# Reading a nanobody interface on ATP synthase subunit epsilon

The starting design was a 116-residue nanobody directed at the epsilon subunit of bacterial F0F1 ATP synthase. All structures and binding outcomes here were predicted by computation, and none was measured. Residues are numbered sequentially along each chain, without an antibody numbering scheme.

Target: MSDFFDLTIYSPEDIIFNNQAVELNATNSVGDFGILPGHTFFSSNIISCNLTFKSKEGTLKKYKVGPGLISVKSDKVIVVLETAENINI

Starting design: QVQLVESGGGLVQPRGSLRLSCAASGFTGIIFFMSWYRQAPGKEREMVSTIMPIGDKTNYSDSVKGRFTISRDNAKNTVYLHMNSLKPEDTAVYYCNARAEGENPWGQGTQVTVSS

Folding the sequences together gives this model.
């Protein structure tokens, strides 16, 4: 298994994150899902939810997000979000 | 060389209509968002409307909801802003923006003027 995946998170105005990560969790129309390094190919919608991810340094990031999309291929994860608001504690 | 070209601006009377177009070219990757922004003299640029071509999802600022409609023609890589019930406060330069993988270009803008 790879130790990390590449994570890029886009909003219309910004690149919210563009680095390596060790996990991501979000919600689609079916339920909650998680991405770890070595995840199989996966494409899905994202509904309005709390999206979290952990950077390669172990920092937890938490965002309140509007609808979007996720694509997972070969340890490259791309997330596009209509809105994102940082809600880290 | 990625490029966005706006057209369709002009002078229109209150309660009139206009259709803006934004033609995209030169993109090698997927375009995640196409958006219209506007900037009136002395004001900050503000979002008007956004569309995600994949999934066909749209969003509008409160000031234009119910009056403006964003749409797309993926075959032409073109996004439209249908503006109805125009008001003097809609007067601004309207800019097209795209967010693609590694690219975030802006158009040069098209002037919309609403006056009696």
């Amino acid at each position: 298994m790879s130790d990390f995946f590449d994570l890029t998170i886009y909003s219309p105005e910004d690149i919210i994150f563009n680095n390596q990560a060790v996990e991501l969790n979000a919600t689609n129309s079916v339920g909650d899902f998680g991405i770890l390094p070595g995840h199989t190919f996966f494409s899905s919608n994202i509904i309005s939810c709390n999206l979290t991810f952990k950077s390669k340094e172990g920092t937890l990031k938490k965002y309140k997000v509007g609808p979007g999309l996720i694509s997972v291929k070969s340890d490259k994860v791309i997330v596009v979000l209509e809105t994102a608001e940082n809600i880290n504690i | 060389q990625v490029q966005l070209v706006e057209s369709g601006g002009g002078l229109v009377q209150p309660r009139g209509s206009l259709r803006l177009s934004c033609a995209a070219s030169g993109f090698t990757g997927i375009i995640f968002f196409m958006s219209w922004y506007r900037q009136a003299p002395g004001k900050e640029r503000e979002m008007v409307s956004t569309i995600m071509p994949i999934g066909d999802k749209t969003n509008y600022s409160d000031s234009v909801k119910g009056r403006f409609t964003i749409s797309r023609d993926n075959a032409k890589n073109t996004v439209y802003l249908h503006m109805n019930s125009l008001k003097p406060e809609d007067t601004a330069v309207y800019y097209c923006n795209a967010r693609a993988e590694g690219e975030n270009p802006w158009g040069q803008g098209t002037q919309v003027t609403v006056s009696s």

The nanobody sat across the target's strands and adjoining loops. In CDR1, Phe32 lay on target Tyr10, Ile78 and Val80, and Phe33 on target Ser11, Pro12, Val80, Leu81 and Glu82. CDR2 covered target Pro67, Gly68, Leu69 and Glu82. Framework Tyr37 hydrogen-bonded to target Glu13. In CDR3, Arg99 bonded to the backbone of target Ser11 and Glu13, and Glu101 formed a salt bridge with target Lys76.

## 1. F32Y

F32Y left the nanobody a much stronger predicted binder. Tyr32 covered target Tyr10, Ile78 and Val80 just as phenylalanine had, while binder Arg99 gained packing on target Pro12 and binder Asn104 bonded to that proline's backbone. The hydroxyl had no evident partner, so its benefit may have been indirect. This became the running best.

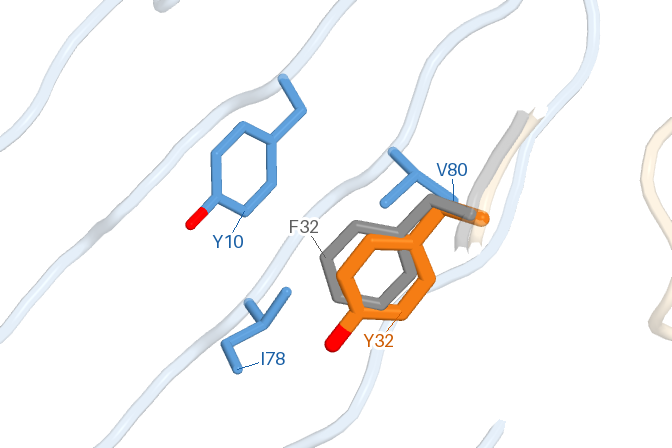
F32Y beside target Tyr10, Ile78 and Val80, with the old side chain gray, the new one orange and target residues blue. The close-ups each come from a single predicted structure, whose polar contacts are dashed; only those that persist from model to model count as bonds in the text.

## 2. M52W+P53I+E101I+N104S

Once M52W+P53I+E101I+N104S was introduced, predicted binding became far weaker, and no reliable pose emerged. Met52 had rested on target Gly68, Leu69 and Glu82, Glu101 and Asn104 had made polar links, and Pro53 had no consistent contact. Tryptophan may have crowded the interface, but the edits could not be separated.

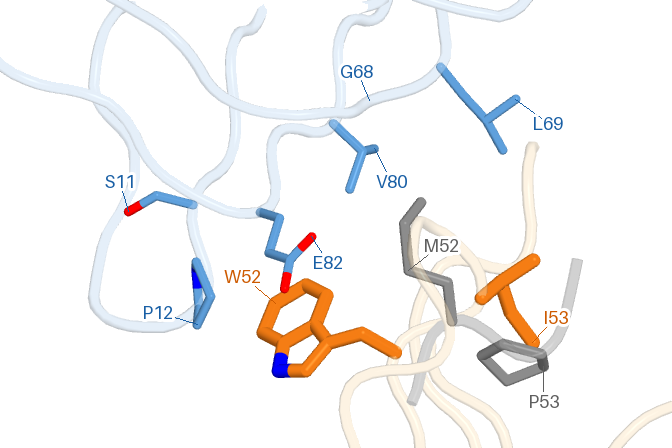
M52W and P53I near target Pro12, Gly68, Leu69 and Glu82.

## 3. F33P

Predicted binding strength for F33P seemed far below the running best, with no dependable placement. Phe33 had bridged target Ser11 and Pro12 to Val80, Leu81 and Glu82. Proline probably could not span that surface, and may also have distorted CDR1.

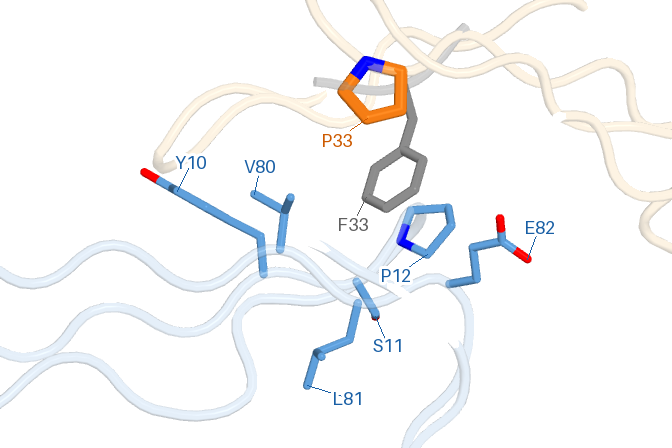
F33P overlaid on the earlier pose, with target Pro12, Val80, Leu81 and Glu82.

## 4. E101I+N104S

Variant E101I+N104S showed a large loss in computed affinity, and its pose was uncertain. Isoleucine could not replace Glu101's salt bridge to target Lys76, and serine may have been too short for Asn104's bond to target Pro12. This pair thus did heavy damage even without the CDR2 edits of variant 2.

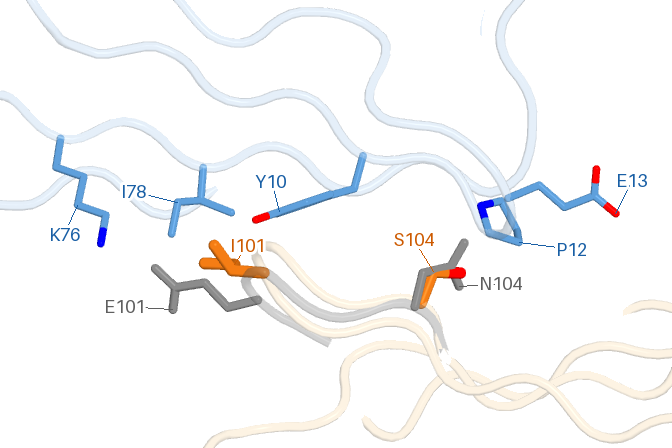
E101I and N104S overlaid on the earlier pose, with target Pro12 and Lys76.

## 5. F33L+M52F+K57R+G102D

F33L+M52F+K57R+G102D left a much weaker predicted binder that found no settled position. The edits altered Phe33 and Met52 in the packed center, Lys57 against target Pro67, and Gly102, whose backbone had bonded to target Tyr10. Losing the ring at 33 or the flexibility at 102 could have contributed.

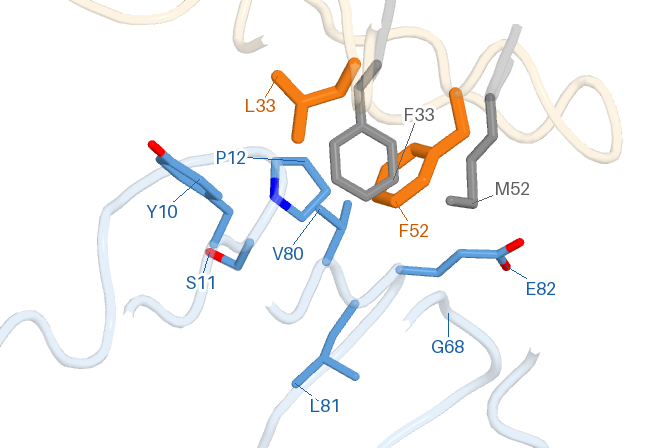
M52F and F33L near target Pro12, Gly68, Val80 and Glu82.

## 6. I54L

With I54L in place, the nanobody became a weaker binder in the model. Leu54 still touched target Leu69, but the hydrogen bonds from binder Gly102 to target Tyr10 and binder Asn104 to target Pro12 disappeared. Moving a side-chain branch may have shifted the pose enough to disturb CDR3.

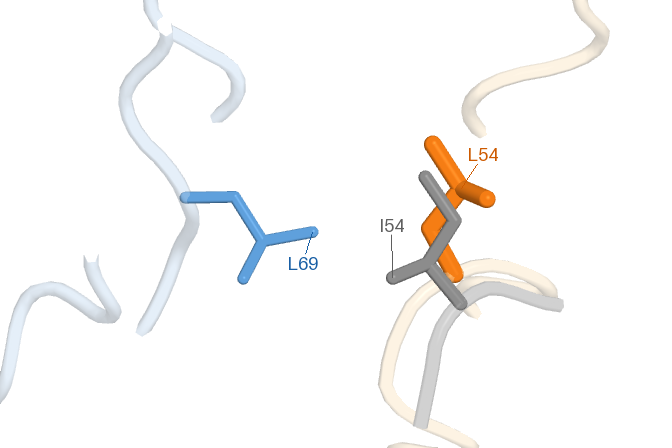
I54L beside target Leu69.

## 7. F33Y+M52I

Expected binding for F33Y+M52I fell far short of the running best, without a credible pose. Both original residues had packed on target Glu82 and its surroundings. A hydroxyl at 33 might have been hard to bury, or rigid isoleucine might have fitted worse than flexible methionine.

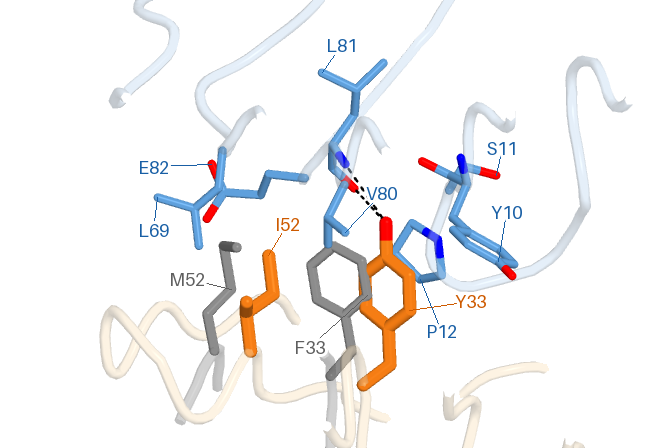
F33Y and M52I near target Pro12, Leu69, Val80 and Glu82.

## 8. Y32F+T50S+N59I+G102V

Variant Y32F+T50S+N59I+G102V gave a steep loss in predicted affinity and no trustworthy pose. Thr50 and Asn59 had only grazed target Pro12 and Glu82, respectively. Reversing the favorable F32Y was a likelier cause, as was constraining Gly102 beside target Tyr10.

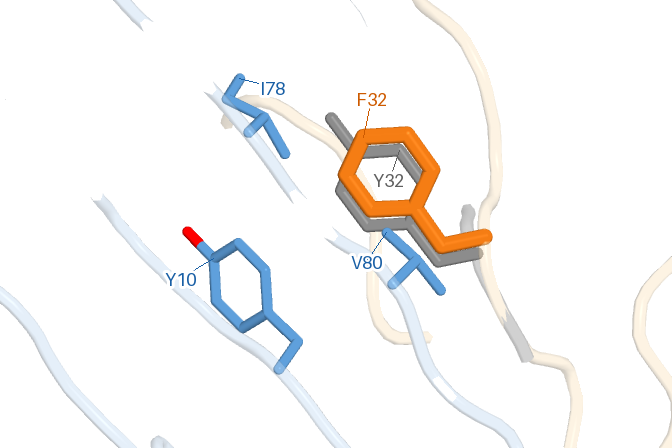
Y32F beside target Tyr10, Ile78 and Val80.

## 9. Y32K

Y32K made the nanobody a far weaker predicted binder, with its placement unresolved. Tyr32 had covered target Tyr10, Ile78 and Val80. A flexible, charged chain was presumably a poor substitute for a flat ring on this largely nonpolar patch.

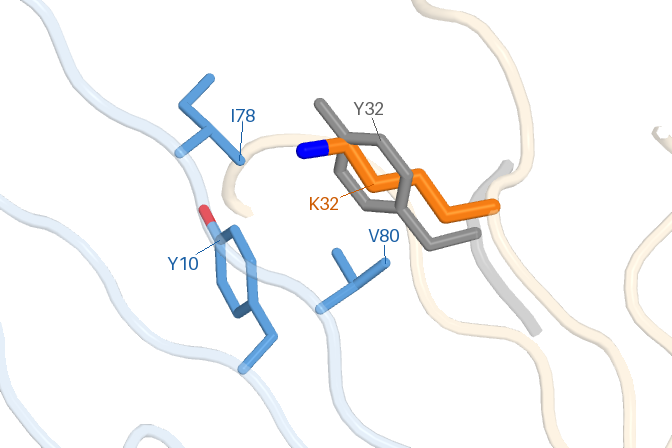
Y32K overlaid on the earlier pose, with target Tyr10, Ile78 and Val80.

## 10. I30E+Y32F+M52L+E103L

Once I30E+Y32F+M52L+E103L was introduced, modelled binding weakened sharply and the pose became unreliable. Ile30 and Glu103 had made no lasting target contact. Suspicion therefore fell on the lost hydroxyl at 32 and the reshaped side chain at 52, near target Leu69, though neither was isolated here.

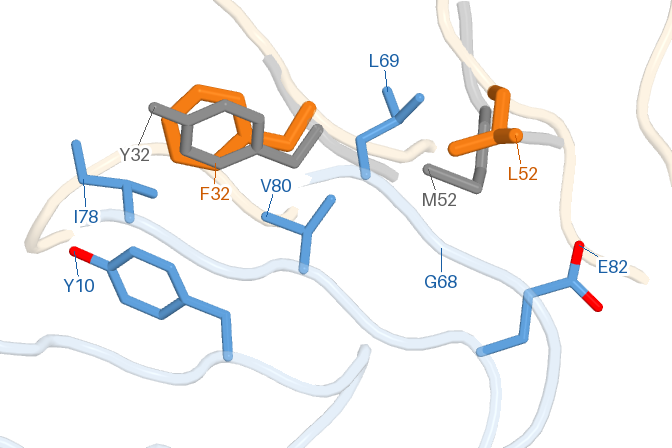
M52L and Y32F overlaid on the earlier pose, with target Tyr10, Leu69 and Val80.

## 11. R99M

Predicted binding strength for R99M seemed higher than for the running best. Arg99 had packed on target Tyr10 and Pro12 and bonded to the backbone of target Ser11. Met99 lay along target Tyr10, Asp14 and Ile15, where an uncharged chain probably cost less to bury.

Binder Gly102 and Asn104 lost their hydrogen bonds, so these were evidently dispensable here. Meanwhile, target Glu82 gained a salt bridge from binder Lys57 and a hydrogen bond from binder Asn59. R99M was carried forward.

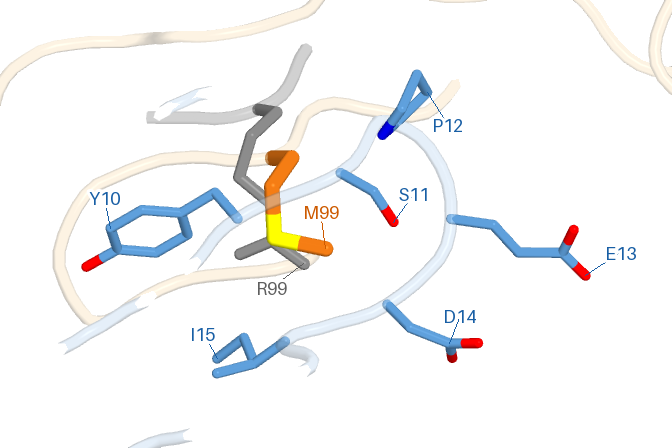
R99M near target Tyr10, Pro12, Asp14 and Ile15.

## 12. Y32G+F33H+N97S+N104D

Variant Y32G+F33H+N97S+N104D showed a large drop in computed affinity and could not be placed reliably. Asn97 had only brushed target Pro12, and Asn104 no longer made a regular contact. Removing one ring and making its neighbor polar probably undermined packing around target Val80.

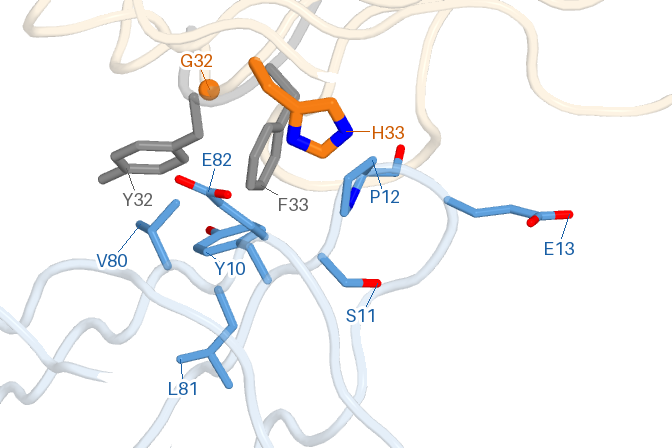
F33H and Y32G overlaid on the earlier pose, with target Tyr10, Pro12 and Val80.

## 13. M52F

M52F left the nanobody a much weaker predicted binder. Met52 had packed on target Leu69, whereas Phe52 lay on target Glu82, with which binder Phe33 lost contact. In these surroundings, the new ring apparently competed with its neighbor.

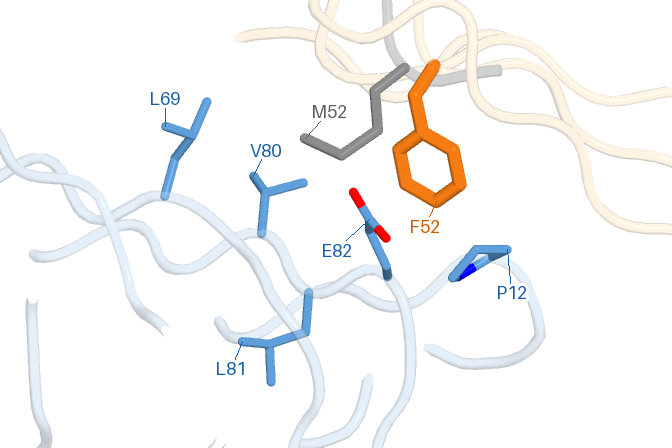
M52F near target Leu69, Val80 and Glu82.

## 14. G55I+K57R

With G55I+K57R introduced, the nanobody became a tighter predicted binder. Gly55 had offered no stable contact, but Ile55 reached target Leu69. Arg57 kept lysine's salt bridge to target Glu82 and added packing there and on target Pro67. Binder Asn59 traded its hydrogen bond to target Glu82 for packing. Either edit could have helped by burying more surface, and both were retained.

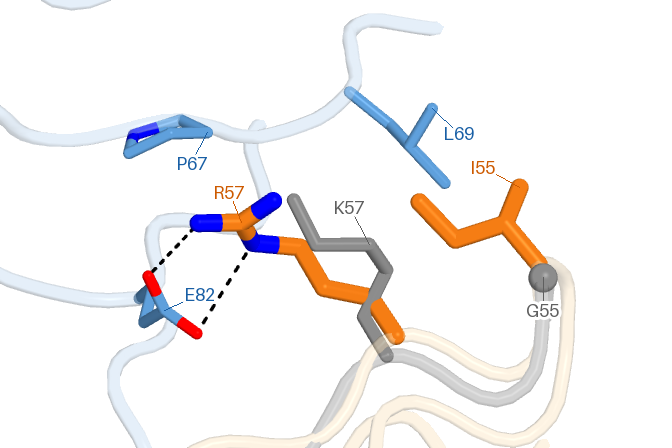
K57R and G55I beside target Pro67, Leu69 and Glu82.

## 15. S35N+M52F+I54M+N59R

Modelled binding strength for S35N+M52F+I54M+N59R rose above the running best. Ser35 had skimmed target Pro12, whereas Asn35 packed on it and bonded to its backbone. Position 52 moved from target Leu69 and Val80 to Gly68, Val80, Leu81 and Glu82, while Met54 kept isoleucine's contact with target Leu69. Where Asn59 had simply touched target Glu82, Arg59 bonded to its backbone, formed a salt bridge with target Glu13 and packed on target Thr83.

Binder Met47 also reached target Pro12 and Glu13, and binder Ile55 reached target Pro67, although binder Tyr32 left target Ile78. M52F had hurt on its own, so its new neighbors either accommodated it or outweighed its cost. All four edits were carried forward.

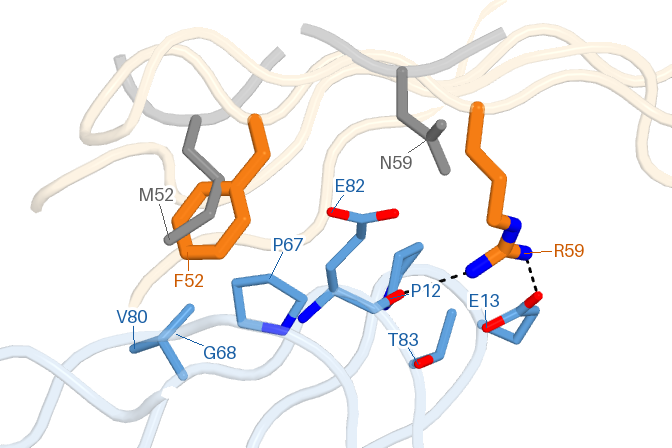
M52F and N59R near target Glu13, Gly68, Val80, Glu82 and Thr83.

## 16. F33L+F52V

Variant F33L+F52V brought a large loss in predicted affinity, with no convincing pose. Both rings had packed on target Val80, Leu81 and Glu82. Smaller aliphatic side chains probably left this central surface poorly filled.

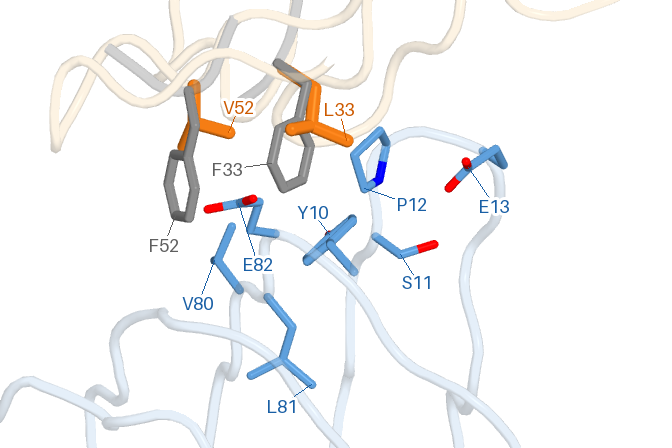
F33L and F52V overlaid on the earlier pose, with target Pro12, Val80, Leu81 and Glu82.

## 17. Y32I+N35W

Y32I+N35W left a far weaker binder in the model, without a well-defined pose. Isoleucine removed the ring lying on target Tyr10 and Val80. Tryptophan may have been too bulky where Asn35 had bonded to target Pro12.

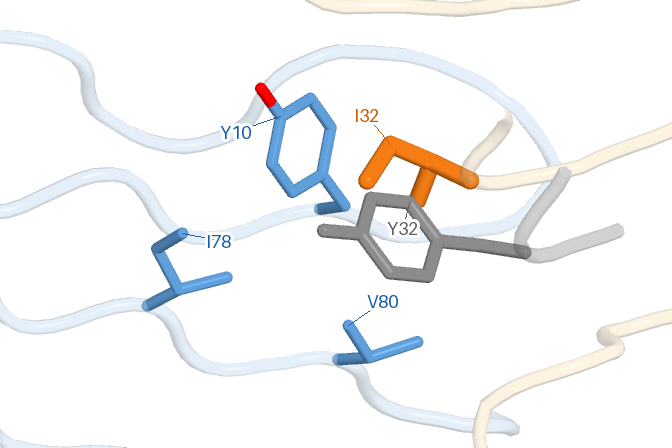
Y32I beside target Tyr10, Ile78 and Val80.

## 18. M54Y+R57N

Once M54Y+R57N was introduced, predicted binding became much weaker. Tyr54 only grazed target Leu69, on which methionine had packed. Asn57 hydrogen-bonded to target Glu82 but lacked arginine's salt bridge and its reach to target Pro67. Binder Met47 also lost target Pro12, and binder Phe52 lost target Gly68, suggesting a wider loosening.

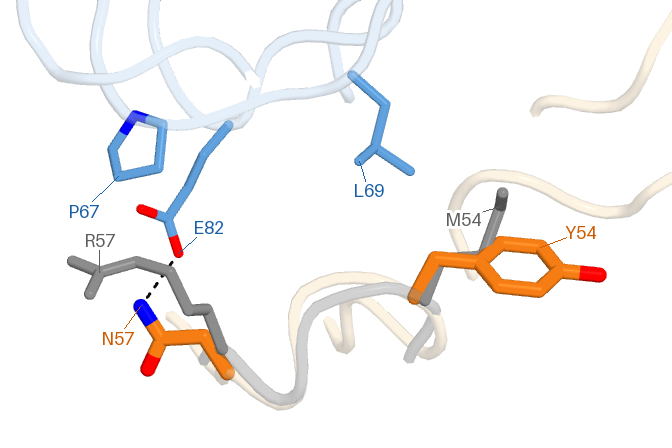
R57N and M54Y beside target Pro67, Leu69 and Glu82.

## What this target wants from a binder

Variant 15 was the best overall, with a confidently modelled interface and far better predicted binding than the start. It carried F32Y+S35N+M52F+I54M+G55I+K57R+N59R+R99M.

Final design: QVQLVESGGGLVQPRGSLRLSCAASGFTGIIYFMNWYRQAPGKEREMVSTIFPMIDRTRYSDSVKGRFTISRDNAKNTVYLHMNSLKPEDTAVYYCNAMAEGENPWGQGTQVTVSS

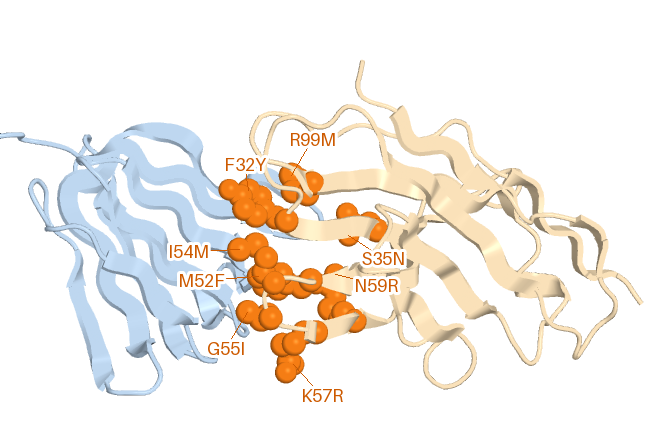
The final complex, with the target pale blue, the binder pale orange and side chains that differ from the start as orange spheres.

The predictions favored an aromatic center, with binder Tyr32 on target Tyr10 and Val80 and binder Phe33 spanning target Pro12 to Glu82. Around it they favored nonpolar chains: binder Met99 along target Tyr10 and Ile15, and binder Met54 and Ile55 over target Leu69. The best design also matched charges, pairing binder Arg57, Arg59 and Glu101 with target Glu82, Glu13 and Lys76, respectively, while binder Asn35 bonded to the backbone of target Pro12. Support for positions 35, 54, 55, 57, 59 and 101 came mainly from combined edits.

The predictions argued against replacing binder Tyr32 or Phe33, putting leucine at 54, or making edits that removed the salt bridges at 57 and 101. Phenylalanine at 52 was favored only in company, so that position is best designed together with its neighbors.